The target is an ADF-H (actin-depolymerizing factor homology) domain from twinfilin, an actin-binding protein of Drosophila melanogaster. Its site is a mostly helical surface with a strand alongside, and the binder is a helical miniprotein of 70 residues.

Target sequence: EATVAAVQDLVRGKHDYLQFRIDLEEEQIHVSRAAKVELADLPKQVPEDHARYHLFLFRHTHEGDYFESYVFVYSMPGYSCSVRERMMYSSCKAPFLDELAALGVEVVKKLEIDSGSELTEAFLQDELH

Starting binder: QSELEEIIEFLRERYRNMPKSFSFYKTAARRIAAGEISREEAAREVDRQLRGTDEPYNLDRIEDILRVVR

The two are predicted to dock like this:
């Protein structure tokens, strides 16, 4: 389906960023954005009024070595989201990560944020090493 | 308190065919909200309880669910 195809495109390098939303009525995960996104523009991808999952390829250097790491982010903007939305995203996260692993995406870091402003290069470097 | 009731109602519907899971999550959520147990301790307890049953479980999912309780 469209979610599988988008993840496969990510693995192939067609995109380096995916955003997912959950249809709360059908309990289905959909791709809401697939793009190449510069690191500096990553904060702008995070909605201020909805929960989302984000998956992106973070290219970084640590102690002289170059890495490409899949990073998964769950963003939930404070209490603007209903209990149903929060429970849905929280309860679907682990099974979704298992599904991503089955498609060849091994996430090295799982992060939770309130706001896109938290997704700085410094923050990502700090969380990864 | 009303947020806790909404969480329990979500769990009741989600786990209506898994009564042991619902019972363990409900008890854990109430204890977390009462300040009687940490989320981490509660998750390990629910994991232990479900391990003794034939209902499916996943510690990461248990942790994620209970993290919603404040």
């Amino acid at each position: 389906e469209a979610t599988v195809a988008a993840v496969q495109d990510l693995v192939r390098g067609k995109h380096d960023y995916l955003q997912f939303r959950i249809d709360l009525e059908e309990e289905q995960i959909h791709v809401s954005r697939a793009a190449k996104v510069e690191l500096a523009d990553l904060p702008k991808q995070v909605p201020e009024d909805h929960a989302r999952y984000h998956l992106f390829l973070f290219r970084h250097t640590h102690e002289g070595d170059y890495f490409e790491s899949y990073v998964f982010v769950y963003s939930m903007p404070g209490y603007s989201c209903s209990v149903r939305e929060r429970m849905m995203y929280s309860s679907c996260k682990a099974p979704f990560l298992d599904e991503l692993a089955a498609l060849g995406v091994e996430v090295v870091k799982k992060l939770e944020i309130d706001s896109g402003s938290e997704l700085t290069e410094a923050f990502l470097q700090d969380e990864l090493h | 308190q009303s947020e806790l009731e909404e969480i329990i109602e979500f769990l009741r519907e989600r786990y209506r065919n898994m009564p042991k899971s619902f019972s363990f999550y409900k008890t854990a959520a109430r204890r977390i909200a009462a300040g009687e147990i940490s989320r981490e301790e509660a998750a390990r307890e629910v994991d232990r309880q479900l391990r003794g049953t034939d209902e499916p479980y996943n510690l990461d999912r248990i942790e994620d669910i209970l993290r919603v309780v404040r």

The helical part of the site runs from target V83 to D98 and mixes nonpolar side chains (V83, M87, M88, P95) with serines (S90, S91) and basic residues (R84, R86, K93). The strand contributes E112. The starting binder faces this surface with helices 1 and 4. All structures and binding outcomes described here are computed, and none is measured. Each new design is made from the working design, the best so far, and compared with it.

## Design 1: D64R/V68I

With D64R/V68I, both in helix 4, the modelled interface deteriorates sharply. In the starting binder, D64 forms a salt bridge with target K93 while lying near target E112, and V68 rests against target R86 and M87. The variant cannot be placed reliably, so its contacts are unknown. Arginine could repel K93 and isoleucine could crowd its neighbours, but the two effects cannot be separated.

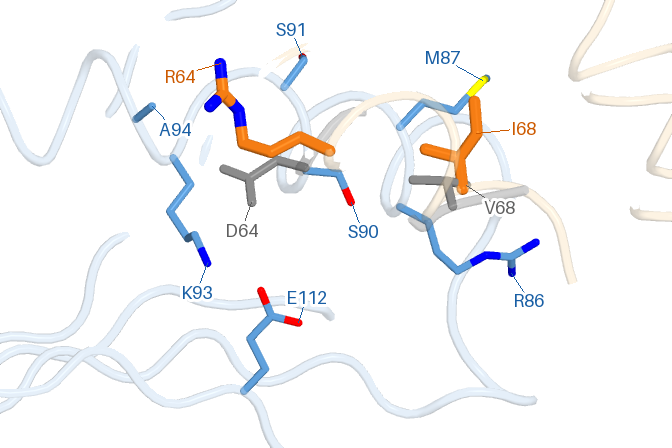
D64R/V68I, with old side chains in gray, new ones in orange and target residues, including R86, M87, K93 and E112, in blue. Only one of the repeated predictions is pictured each time, with dashes for its possible hydrogen bonds; only those that persist from model to model count as bonds in the text.

## Design 2: D64E

The single replacement D64E comes out far behind in the prediction. Glutamate keeps the charge that pairs with target K93, yet no dependable binding arrangement emerges. Since it differs from aspartate by only a methylene group, the result suggests that side-chain length matters at this position.

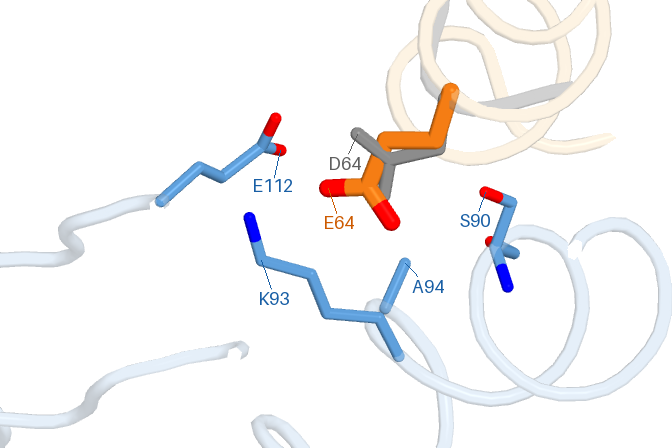
D64E beside target S90, K93, A94 and E112.

## Design 3: I7L/D64P

I7L/D64P is predicted to be strongly deleterious. Binder I7, in helix 1, originally lies against target M87, but the variant's position on the target is uncertain. Proline cannot form the salt bridge to target K93 and lacks the backbone NH used in helical hydrogen bonding. That makes it a plausible cause, although leucine may also contribute.

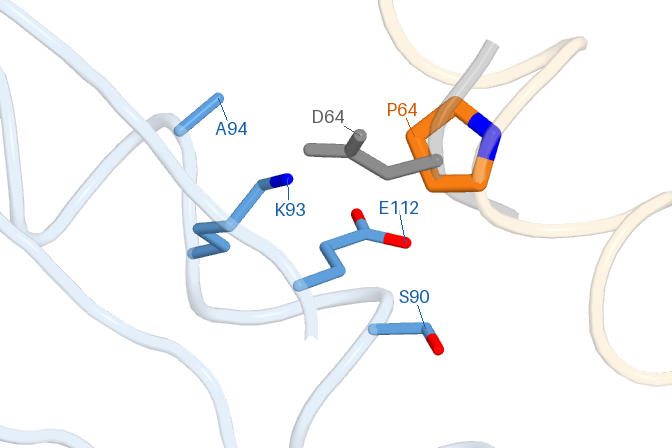
The D64P replacement with target S90, K93, A94 and E112.

## Design 4: I7T

I7T scores below the working design. Threonine still touches target M87, and binder V68 gains a contact with target S90. The smaller, more polar side chain probably offers methionine a poorer hydrophobic partner than isoleucine does. A contact can persist while its chemistry becomes less suitable.

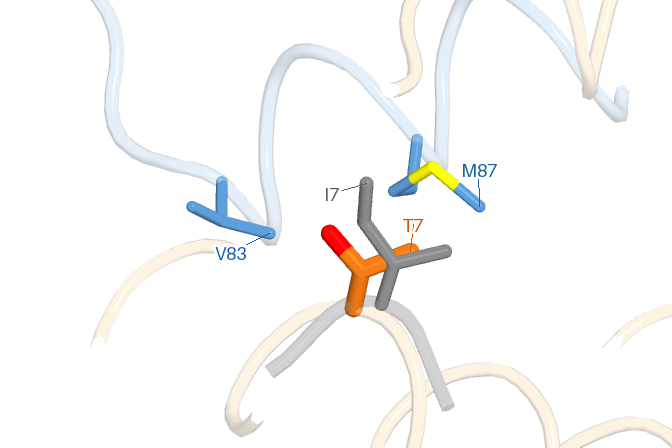
I7T next to target V83 and M87.

## Design 5: I65H

The helix 4 replacement I65H falls far behind in the prediction. Isoleucine sits against target S91, whereas the histidine variant has no trustworthy placement. Serine is polar but also small, so it lets the binder approach closely, and a rigid imidazole ring may fit that space poorly.

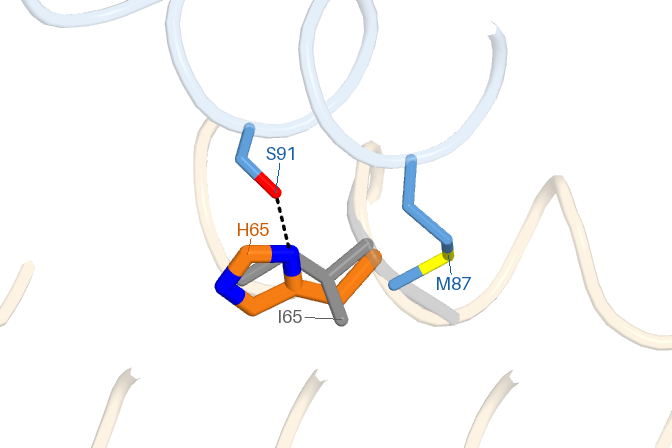
I65H with target M87 and S91.

## Design 6: R70L

R70L, at the binder's C terminus, is predicted to be deleterious. The arginine only grazes target Y79, and leucine makes no lasting contact with the target. So small a change in contacts does not readily explain the outcome.

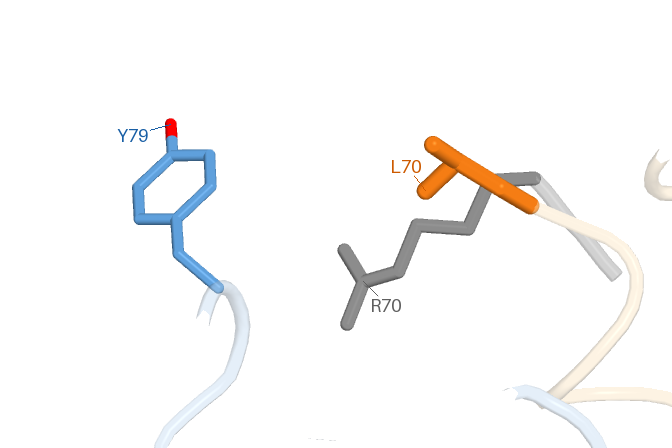
R70L and target Y79.

## Design 7: D64S/R67K

The modelled interface deteriorates with D64S/R67K. Binder S64 touches target S90, but the salt bridge to target K93 is gone. Nearby in helix 4, K67 retains the arginine's salt bridge to target E112.

Like-charge approaches also disappear, between binder D64 and target E112 and between binder R67 and target K93. One reading is that the lost bridge outweighs this relief, though neither replacement is tested alone. The starting binder remains the working design.

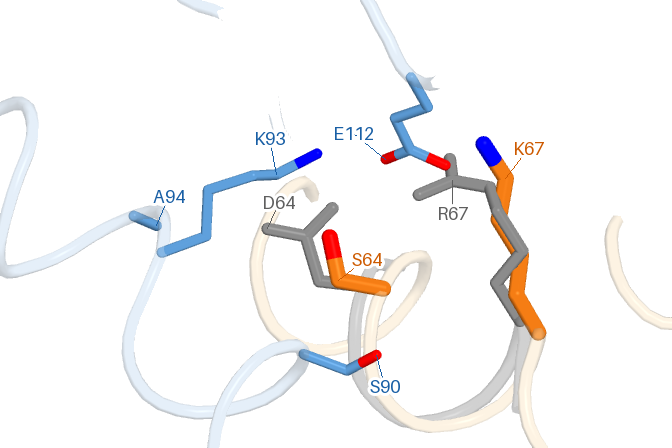
D64S/R67K facing target S90, K93, A94 and E112.

## Design 8: E6R/R14P

E6R/R14P, a pair in helix 1, scores far below the working design. Beforehand, binder E6 leans on target V83, while R14 forms a salt bridge with target E27 and a hydrogen bond with target S91. Afterwards the complex is too uncertain to assign contacts. Proline cannot reproduce those polar interactions and may distort the helix, and arginine at position 6 brings positive charge toward a target helix that already carries R84 and R86. Either could be responsible.

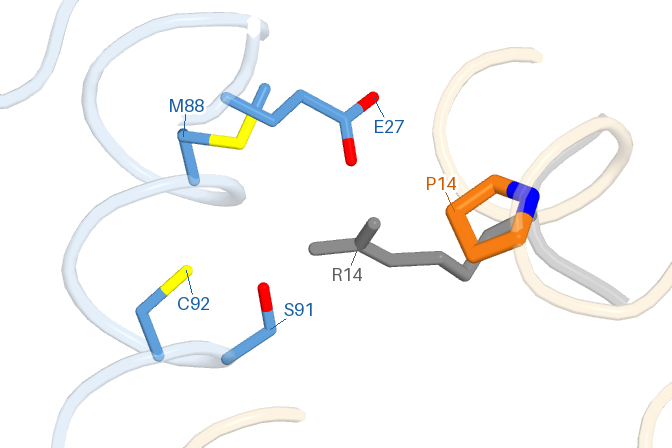
R14P, with the variant superimposed on the earlier design's pose, near target E27, M88, S91 and C92.

## Design 9: D47E

D47E, in helix 3, comes out ahead in the prediction. Neither aspartate nor glutamate keeps any regular contact with the target, so the contacts leave the gain unexplained. Glutamate generally suits helices better, and an indirect effect on the binder's fold is possible. D47E is carried forward in the working design.

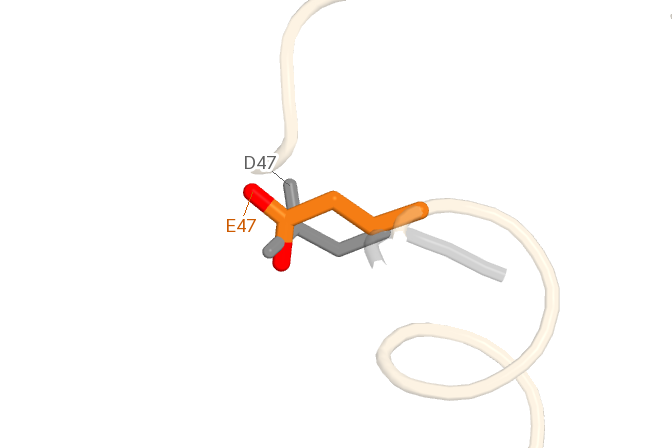
D47E, with no target residue near enough to be shown.

## Design 10: F10M/R61Y

F10M/R61Y makes the modelled interface deteriorate severely. In helix 1, binder F10 nestles against target R84, M87 and M88. In helix 4, R61 donates a hydrogen bond to the backbone of target S91 and lies against target P95. The variant finds no reliable orientation. Flexible methionine may be a poor substitute for a broad aromatic face, and tyrosine may miss the backbone hydrogen bond, but their shares of the loss are unknown.

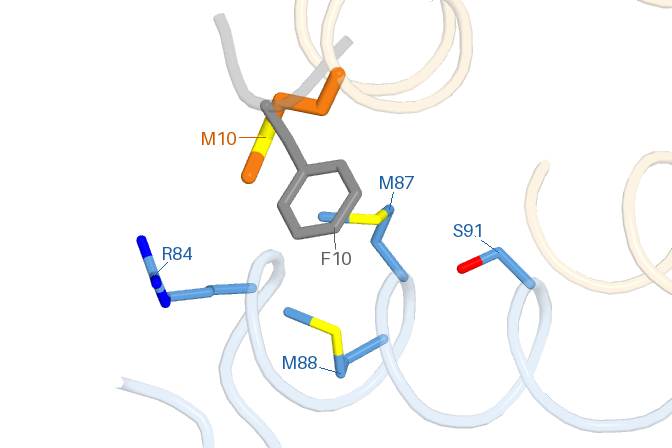
F10M among target R84, M87, M88 and S91.

## Design 11: L11I/R70M

The pair L11I/R70M comes out behind in the prediction. Binder position 11, in helix 1, touches target M87 with either side chain. In the current working design R70 rests on target Y79, close to the like charge of target R86, whereas methionine has no persistent partner. Losing the Y79 contact may matter, as may placing a β-branched residue in the helix.

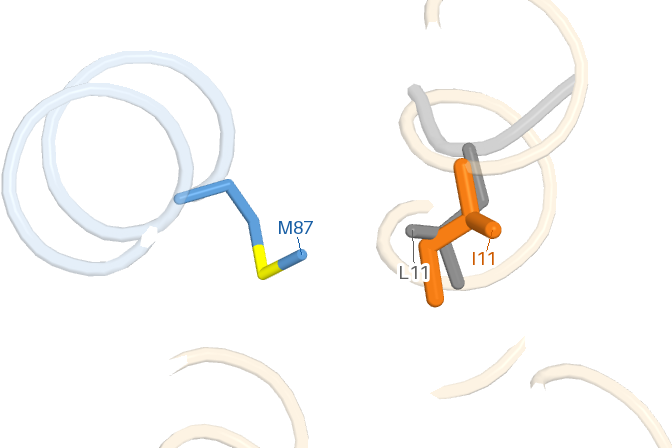
L11I beside target M87.

## Design 12: R39H/R67K

With R39H/R67K, the modelled interface improves. Binder position 39, in helix 3, has no sustained target contact before or after, and K67 preserves the salt bridge to target E112. These contacts do not account for the gain, and neither replacement can be credited alone. The result does show that lysine can be accommodated, which points tentatively to D64S as the liability in design 7. Both replacements join D47E in the working design.

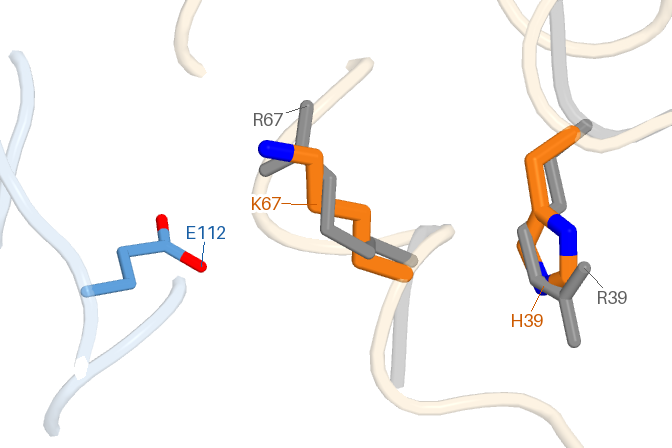
R39H/R67K, shown with target E112.

## Design 13: K67H

K67H scores below the new working design. The salt bridge to target E112 disappears, and histidine establishes nothing in its place. Shorter than lysine or arginine and mostly uncharged at neutral pH, it probably lacks both the reach and the charge that this glutamate calls for.

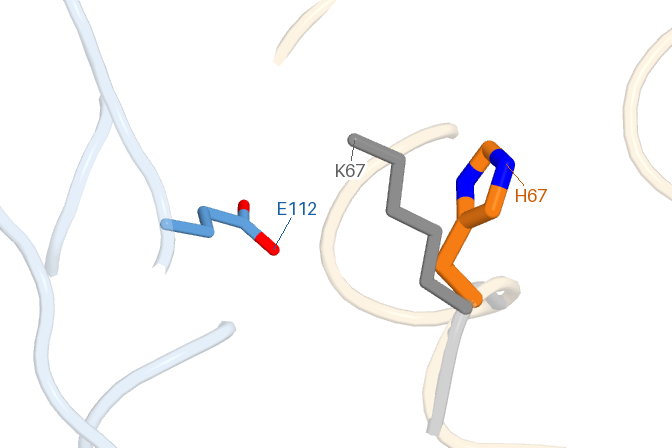
K67H and target E112.

## Design 14: I65Y

I65Y is predicted to be highly deleterious. The working design holds isoleucine against target S91, but the tyrosine variant cannot be positioned with any certainty. Together with I65H, this suggests that the space opposite S91 suits a compact aliphatic group better than a ring bearing polar atoms.

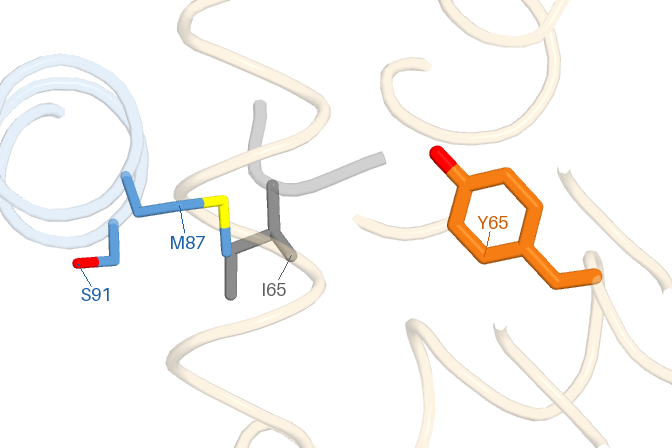
I65Y, with the variant overlaid on the earlier design's pose, beside target M87 and S91.

## Design 15: D64E

D64E, now in the presence of R39H/D47E/R67K, scores far below the working design. This time the contacts can be read. Glutamate lies against target K93, keeps the salt bridge to it and remains near target E112, while binder E13 gains a salt bridge to target R84.

Nothing in these contacts explains so large a loss. The longer side chain may hold its carboxylate less comfortably between the attracting lysine and the repelling glutamate. Whatever the cause, the predictions prefer aspartate in both backgrounds.

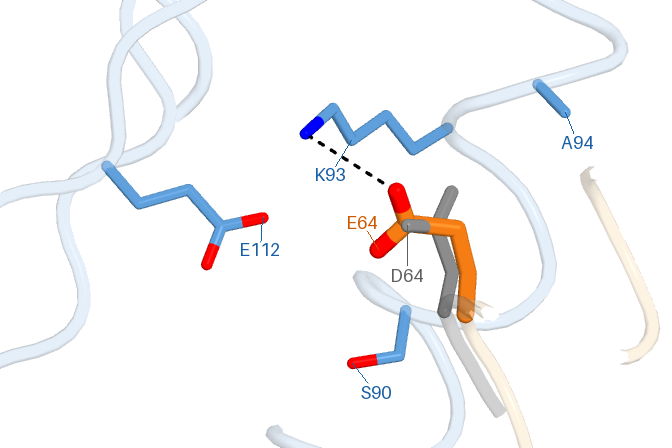
D64E with target K93 and E112 and the nearby S90 and A94.

## Design 16: R61Q

R61Q is predicted to be beneficial. Glutamine keeps the hydrogen bond to the backbone of target S91 and the contact with target P95, and it also settles against S91 itself. Elsewhere, binder R14 loses its salt bridge to target E27. A backbone hydrogen bond needs no charged partner, so the shorter, neutral amide may do the same job with a closer fit. The replacement is kept.

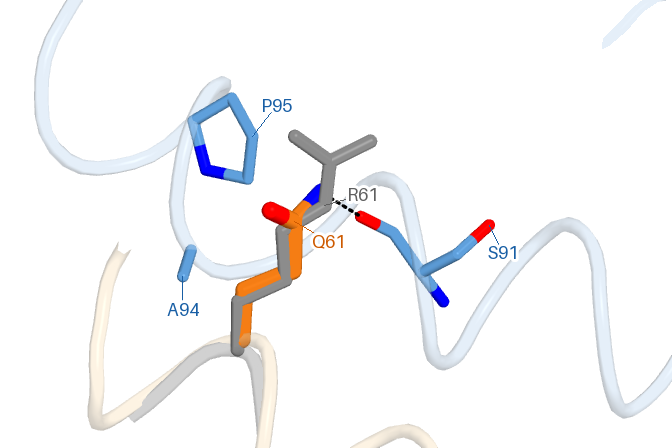
R61Q alongside target S91, A94 and P95.

## The resulting binder

Design 16 is the best overall, carrying R39H/D47E/R61Q/R67K. It comes out far ahead of the starting binder in the prediction, and its interface is modelled with confidence.

Final binder: QSELEEIIEFLRERYRNMPKSFSFYKTAARRIAAGEISHEEAAREVERQLRGTDEPYNLDQIEDILKVVR

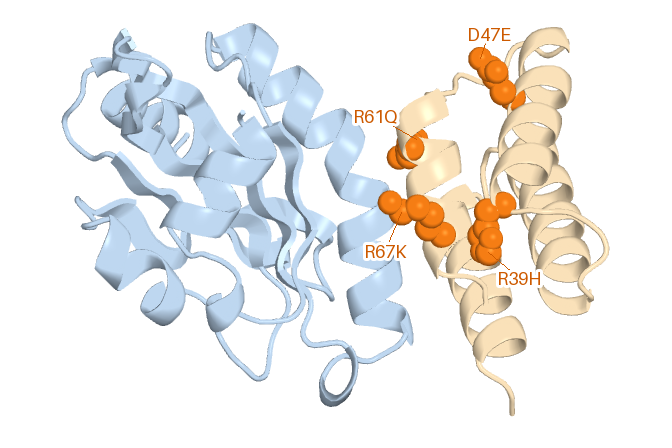
The whole final complex, with the target in pale blue, the binder in pale orange and the side chains of R39H/D47E/R61Q/R67K as orange spheres.

## What the target asks of a binder

The predictions favor a hydrophobic cluster around target M87, supplied by binder I7, F10, L11 and V68, with the ring of F10 also reaching target R84 and M88. At its edge, binder E3 and E6 rest on target V83, and E3 pairs with target R86. Target S91 is best met by an aliphatic residue at binder position 65 and by glutamine at 61, which bonds to its backbone. Binder N58 adds a hydrogen bond to target D98 in the final model, although its contribution is untested.

For the neighbouring target charges K93 and E112, the predictions favor a complementary pair on binder helix 4: a short aspartate at 64 and a long, positive side chain at 67. They also favor keeping binder R70 and, away from the interface, adopting E47, for reasons the contacts leave unclear. Binder H39 is supported only in combination with K67.

The clearest things to avoid in the binder are lengthening D64, placing histidine or tyrosine at 65, making position 7 smaller and polar, and giving up the charge and reach at 67. Both designs with a new proline in an interface helix also fare very poorly, though each carries a second replacement. At this site, even a replacement that preserves the charge and the contacts can be predicted to weaken binding greatly.